Q: The target is a carboxyltransferase domain-containing protein from Actinomycetes, possibly a single domain: MRRAGDRSWIVDCLPGTVRAVADGAATDGWDAWVTDIVPAAATVLVVARPGTRMAALRRHLRTLATVAAATTVTDAGTPVPPARTVEVGVRYDGADLPAVADRLGTTPAEVARAHAAATHQVGFFGFAPGFAYLDGLPDALRLPRLSTPRPRVEAGVVAIAGNQTVVYPGGTPGGWHQIGTTTAVLWDVDATPPNRLALGDHVRFVEAPA

The starting design is a 71-residue minibinder: MREFLRRLVPRFPPELQERLIRRIEFFFEQGLRPFPLSDLEAEVNADDRFAVLRVRRKSSGEKYYFNSDDI

Computed backbone of the complex, before any changes:
């Protein structure tokens, strides 16, 4: 656990415990003192109000991380308000789909079916505005990132790596396996809110006609 | 824009400041640029490996978070 500015702690989390630590950070009366809770791949940033007893907050967060590690076997530790489900239309026409199918010993149609059947969930945001790392990709579709990223990925490209799916906003580099495209808009500055997705939302990909 | 961004990172060492500014500019170019800077409150939390930009729109109260582990 590390400081990251004047009033914050970065909590290092064991695999699969990030959401449990993030969900617990403002519990036990800490909601009055914690202003921001920002999950990432293996960390949670916790930011406090001025005047917070930072050593006491550290102890609370250390306890959370310890408890989360001890209970990793549970229902995946997403205690929750009811998650809404966002449907995202997709064409499974990505440039890497045939290569993904070959590496997994299956067909492009089966990759598409398995991806669409999964319930994905927003784990965290990063990289670019509205860029969500979606958890829930089945182990059957697990692959490491490409060794050489593409310098520019078009808007709406749906890509996978590890147990995650992302949707690219356009004009950014990317090293994930491109399996499809969507016309869904996930960050729209004219919308209220501009984010289509929120932390903890469920996402289902619905195959659209070619 | 650069002047706005420089105000977010004055507490960091000069080398880290420049890396943070480049990373934050990337976030703004990718989708925050249409918002008037006068409508934004922004803060940066970082160490030598990790940065979070936290943005709040004054007009809506909405918060946006952007992580990077490649600074």
């Amino acid at each position: 656990m590390r400081r990251a500015g004047d009033r914050s702690w970065i909590v290092d989390c064991l695999p699969g415990t990030v959401r449990a630590v993030a969900d617990g950070a403002a519990t036990d009366g800490w909601d009055a003192w914690v202003t921001d809770i920002v999950p990432a791949a293996a960390t949670v940033l916790v930011v406090a109000r001025p005047g917070t007893r930072m050593a006491a907050l550290r102890r609370h967060l250390r306890t959370l991380a310890t408890v989360a590690a001890a209970t990793t076997v549970t229902d995946a530790g997403t205690p929750v308000p009811p998650a809404r489900t966002v449907e995202v239309g997709v064409r499974y026409d990505g440039a890497d789909l045939p290569a993904v199918a070959d590496r997994l010993g299956t067909t492009p149609a089966e990759v598409a079916r398995a991806h669409a059947a999964a319930t994905h969930q927003v784990g965290f945001f990063g990289f670019a505005p509205g860029f969500a790392y979606l958890d829930g990709l089945p182990d059957a579709l697990r692959l490491p990132r490409l060794s050489t990223p593409r310098p520019r990925v078009e808007a709406g490209v749906v890509a996978i790596a590890g147990n995650q799916t992302v949707v690219y906003p356009g004009g950014t580099p990317g090293g994930w396996h491109q399996i499809g495209t969507t016309t869904a808009v996930l960050w729209d500055v004219d919308a209220t809110p501009p984010n289509r997705l929120a932390l903890g939302d469920h996402v289902r990909f619905v195959e659209a006609p070619a | 824009m650069r002047e706005f961004l420089r105000r977010l990172v004055p507490r960091f060492p000069p080398e880290l400041q420049e890396r943070l500014i480049r990373r934050i500019e990337f976030f703004f170019e990718q989708g925050l640029r249409p918002f008037p800077l006068s409508d934004l409150e922004a803060e940066v939390n970082a160490d030598d490996r990790f940065a979070v930009l936290r943005v709040r729109r004054k007009s809506s109260g909405e918060k946006y978070y952007f992580n990077s582990d490649d600074i």

How does it sit?

A: Every structure and binding outcome here is predicted by computation, not measured. The binder's second helix lies against the target's Phe127–Pro129 loop, its strands meet the target's sheet around Asp36, Val38 and Leu45, and a binder loop reaches target Trp187 and Val189. This design is the reference until a change improves on it.

Q: What does serine in place of binder Tyr64 do?

A: The tyrosine, on the third strand, rests against target Trp187 and Pro194. Serine comes out level in the prediction, so the reference stays. It only grazes those residues, suggesting the ring is dispensable.

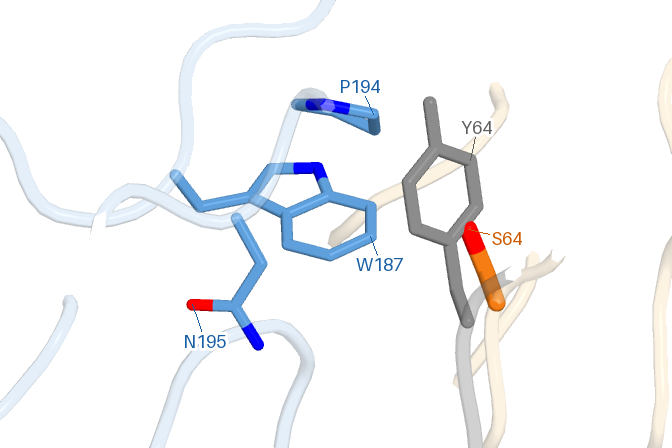
Serine (orange) in place of binder Tyr64 (gray), with target Trp187, Pro194 and Asn195 in blue. Dashes in these pictures mark polar contacts in a single prediction; some don't hold up in repeat predictions, and the text doesn't count them.

Q: And tryptophan in place of binder Phe66?

A: Phe66, on the same strand, touches target Pro129. The change is computed to be strongly favorable and joins the reference. Tryptophan lies against target Gly126 and Phe127, while binder Phe27 and Leu32 take over Pro129. The larger ring probably improves the fit around this nonpolar loop.

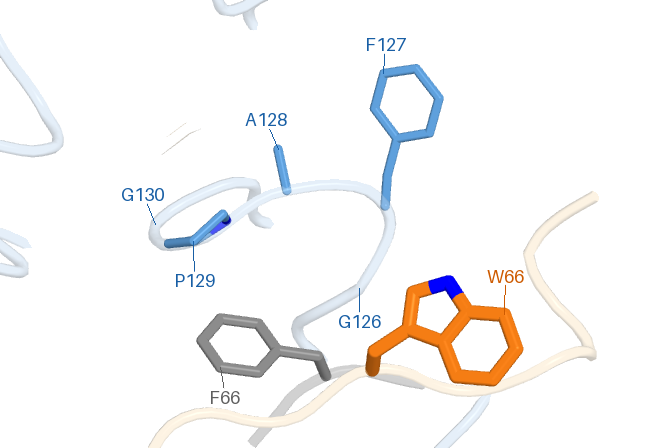
Tryptophan in place of binder Phe66, beside target Gly126 through Gly130.

Q: What about asparagine in place of binder Phe27?

A: This second-helix ring covers target Ala128 and Pro129. Asparagine comes out far behind in the prediction. It hardly reaches the loop, and binder Phe26 and Leu32 lose contacts there too. A small polar group seems ill suited to this surface.

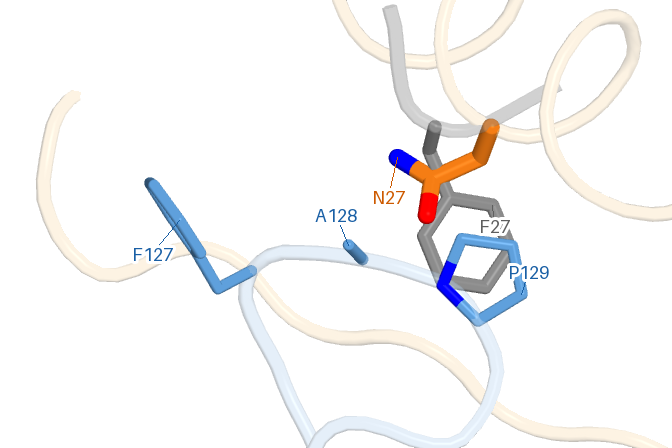
Asparagine in place of binder Phe27, with target Phe127, Ala128 and Pro129.

Q: Asparagine in place of binder Lys63?

A: From the third strand, lysine forms a salt bridge with target Asp36 and a hydrogen bond to the backbone of target Thr35. This step is computed to be very unfavorable. Asparagine keeps neither interaction, presumably because it is short and uncharged.

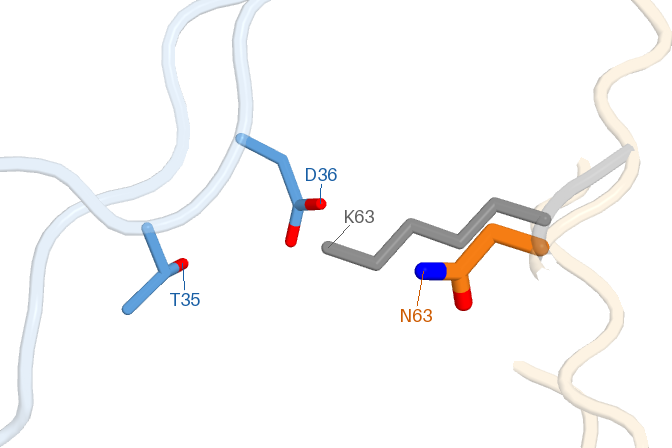
Asparagine in place of binder Lys63, near target Thr35 and Asp36.

Q: How does glutamine in place of binder Glu62 fare?

A: Glu62, also on that strand, leans on target Pro193 and Pro194. Glutamine comes out behind in the prediction. It hydrogen-bonds to target Thr192 but leaves Pro193, and some helix contacts with the target's Phe127 loop disappear. The new bond apparently fails to compensate.

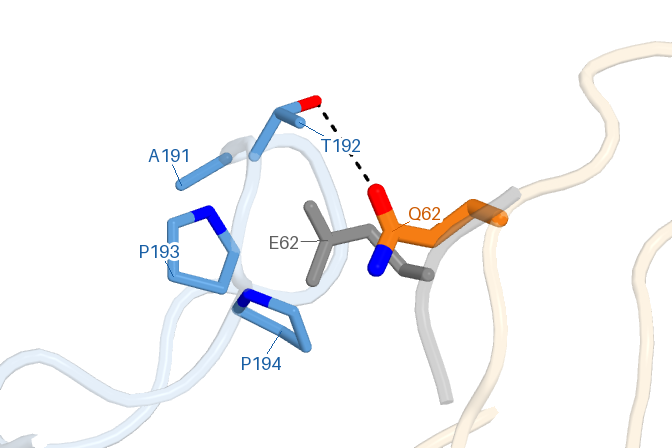
Glutamine in place of binder Glu62, alongside target Ala191 through Pro194.

Q: And leucine in place of binder Phe27?

A: The reference's ring meets target Ala128 and Pro129. Leucine is computed to be unfavorable, though less so than asparagine. It keeps both contacts, but binder Phe26, Gln30 and Leu32 lose theirs with that loop. Nonpolar character seems to replace only part of what phenylalanine offers.

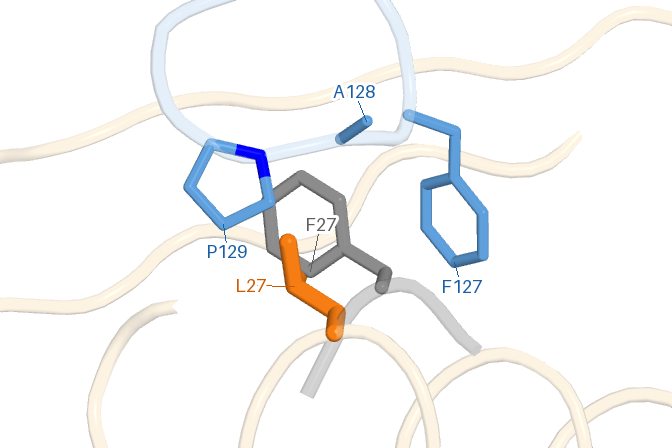
Leucine in place of binder Phe27, with target Phe127, Ala128 and Pro129.

Q: What happens with glutamate in place of binder Asp69?

A: This loop aspartate only brushes target Ala40, Ala41 and Thr43. Glutamate comes out ahead in the prediction and joins Trp66 in the reference. It forms a salt bridge with target Arg145, likely because its extra methylene brings the charge within reach.

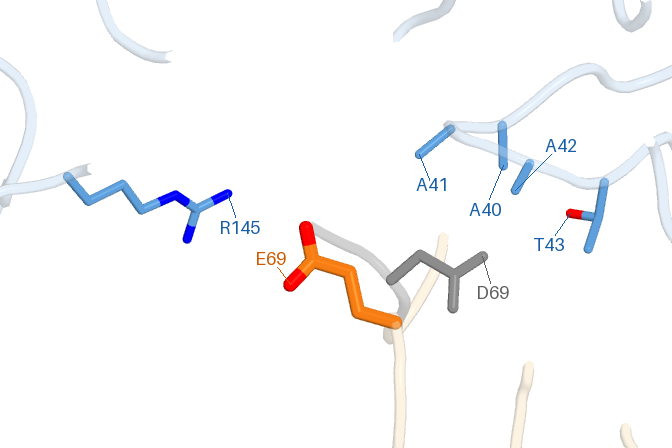
Glutamate in place of binder Asp69, with target Ala40 through Thr43 and Arg145.

Q: Leucine in place of binder Asn45?

A: On the first strand, Asn45 hydrogen-bonds to the target's Ser8 and Ala4 backbone, and touches its Leu45. The prediction puts leucine far behind. It retains the Leu45 contact, but its side chain cannot form hydrogen bonds, which probably explains the loss.

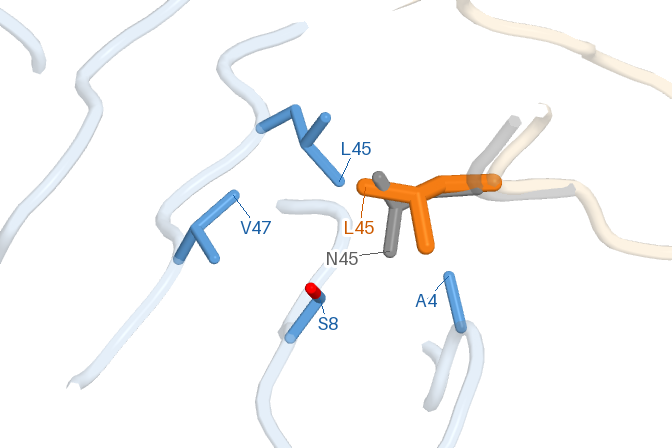
Leucine in place of binder Asn45, among target Ala4, Ser8, Leu45 and Val47.

Q: What about tyrosine in place of binder Phe12?

A: Phe12 sits in a loop, without lasting contact with the target. The change is computed to be strongly unfavorable. Tyrosine makes no consistent contact either, so the interface does not explain the result.

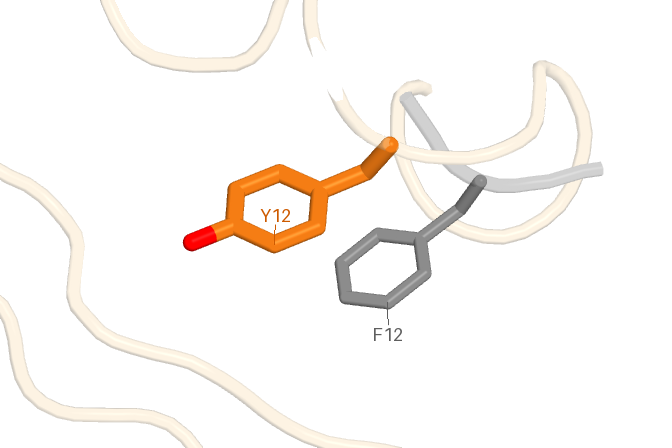
Tyrosine in place of binder Phe12, with the old binder overlaid on the new pose and no target residue near enough to draw.

Q: And alanine in place of binder Glu62?

A: Glutamate lies along target Pro193 and Pro194. Alanine comes out far behind in the prediction. It loses both prolines, and contacts with the target's Phe127 loop shift. Since glutamine suffers less, length probably matters, and charge may contribute.

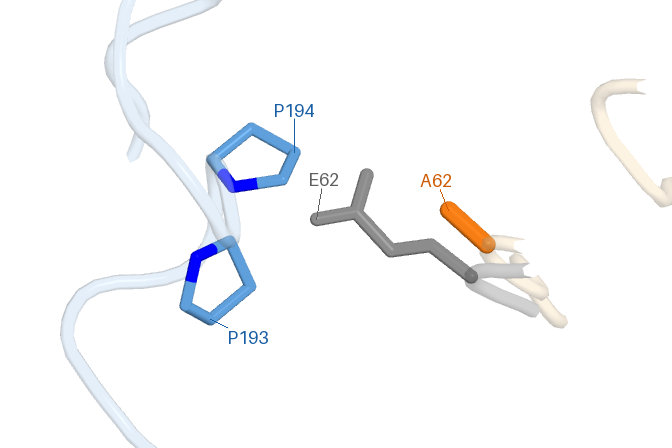
Alanine in place of binder Glu62, near target Pro193 and Pro194.

Q: Phenylalanine in place of binder Tyr64?

A: In the current reference, tyrosine touches target Trp187. The step is computed to be roughly neutral and is not carried forward. Phenylalanine meets both Trp187 and target Pro194, but as with serine, the choice of side chain seems to matter little.

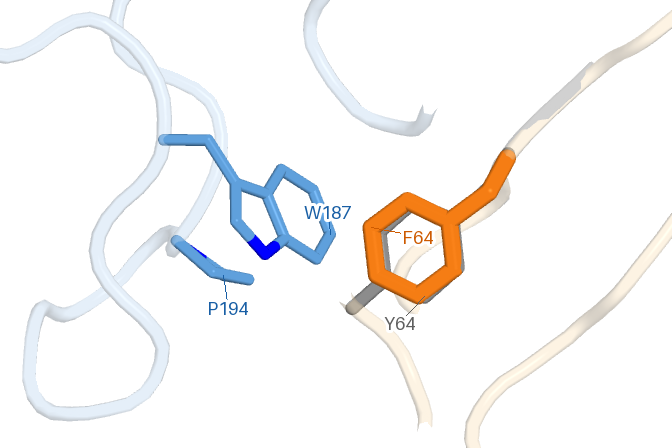
Phenylalanine in place of binder Tyr64, beside target Trp187 and Pro194.

Q: What does asparagine in place of binder Phe27 do with Glu69 present?

A: The ring now spans target Phe127, Ala128 and Pro129. Asparagine again comes out far behind in the prediction. Only its Pro129 contact remains, which supports a need for broad nonpolar coverage.

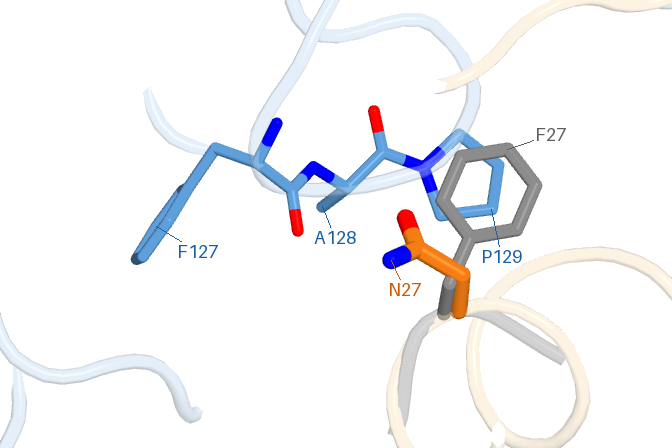
Asparagine in place of binder Phe27, shown with target Phe127 through Pro129.

Q: How about alanine in place of binder Phe28?

A: This second-helix residue has no persistent target contact. Alanine is computed to be very unfavorable. It also stays clear of the target, yet binder Gly31 loses its backbone hydrogen bond to target Trp187, and binder Phe26 leaves target Phe127. The ring may brace the binder's own fold.

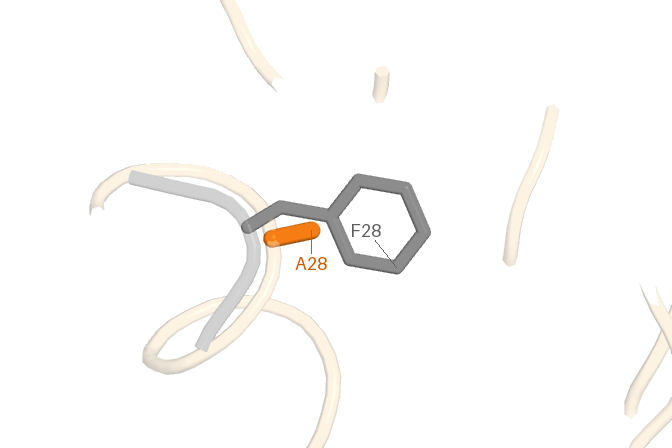
Alanine in place of binder Phe28, with no target residue close enough to show.

Q: Histidine in place of binder Phe27?

A: Phenylalanine covers target Phe127 through Pro129. In the prediction, histidine falls far behind. It touches Phe127 and Ala128 but misses Pro129, and nearby binder residues lose contacts with that loop. A smaller, more polar ring appears insufficient.

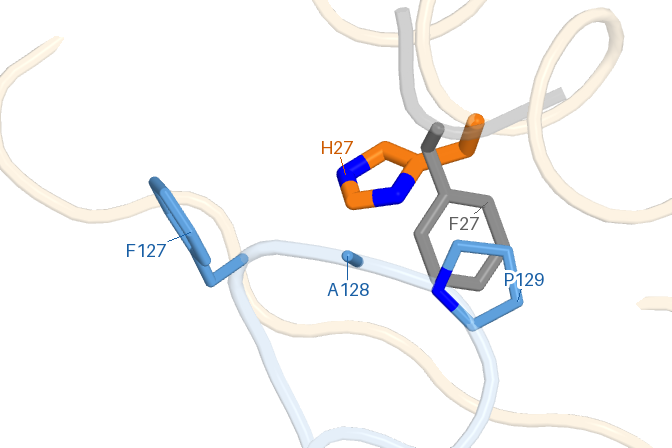
Histidine in place of binder Phe27, with target Phe127, Ala128 and Pro129.

Q: And leucine in place of binder Val52?

A: Valine, on the second strand, nestles against target Val38 and Leu45. Leucine is computed to be strongly unfavorable. It keeps only Leu45, suggesting that valine's compact, beta-branched shape fits this sheet better.

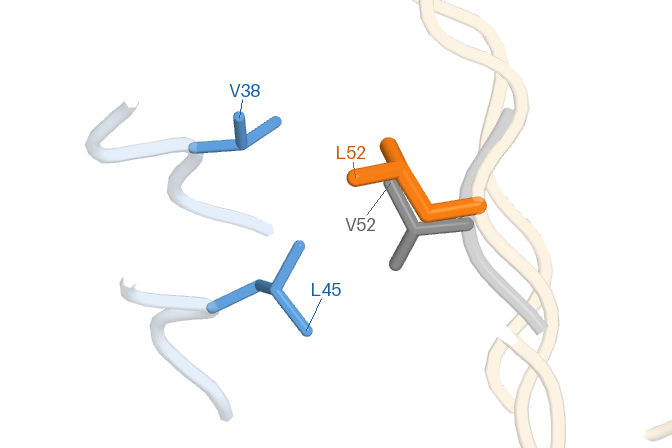
Leucine in place of binder Val52, beside target Val38 and Leu45.

Q: Which design is best overall?

A: The one with tryptophan in place of Phe66 and glutamate in place of Asp69. It comes out far ahead of the start in the prediction, with a confidently modelled interface.

Its sequence is: MREFLRRLVPRFPPELQERLIRRIEFFFEQGLRPFPLSDLEAEVNADDRFAVLRVRRKSSGEKYYWNSEDI

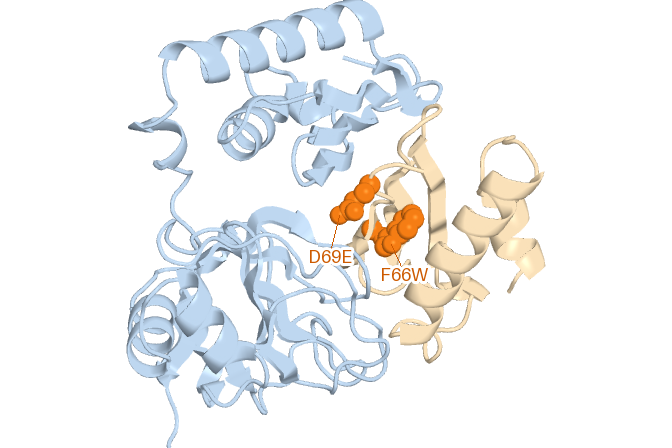
The final complex, with the target pale blue, the binder pale orange, and the changed side chains Trp66 and Glu69 as orange spheres.

Q: What does this target want from a binder?

A: The predictions favor large aromatic side chains against the target's Gly126–Pro129 loop: tryptophan at binder position 66 and phenylalanine at 27. Along the target's sheet, they favor the binder's compact Val52, hydrogen-bonding Asn45, and Lys63 to pair with target Asp36. Glutamate suits binder position 69, where it reaches target Arg145, and position 62, beside target Pro193 and Pro194. Binder position 64 tolerates both serine and phenylalanine.

They argue against smaller or polar residues at binder position 27, shorter or uncharged ones at 62 and 63, and leucine at 45 or 52. They also favor keeping binder Phe12 and Phe28, even though neither consistently touches the target.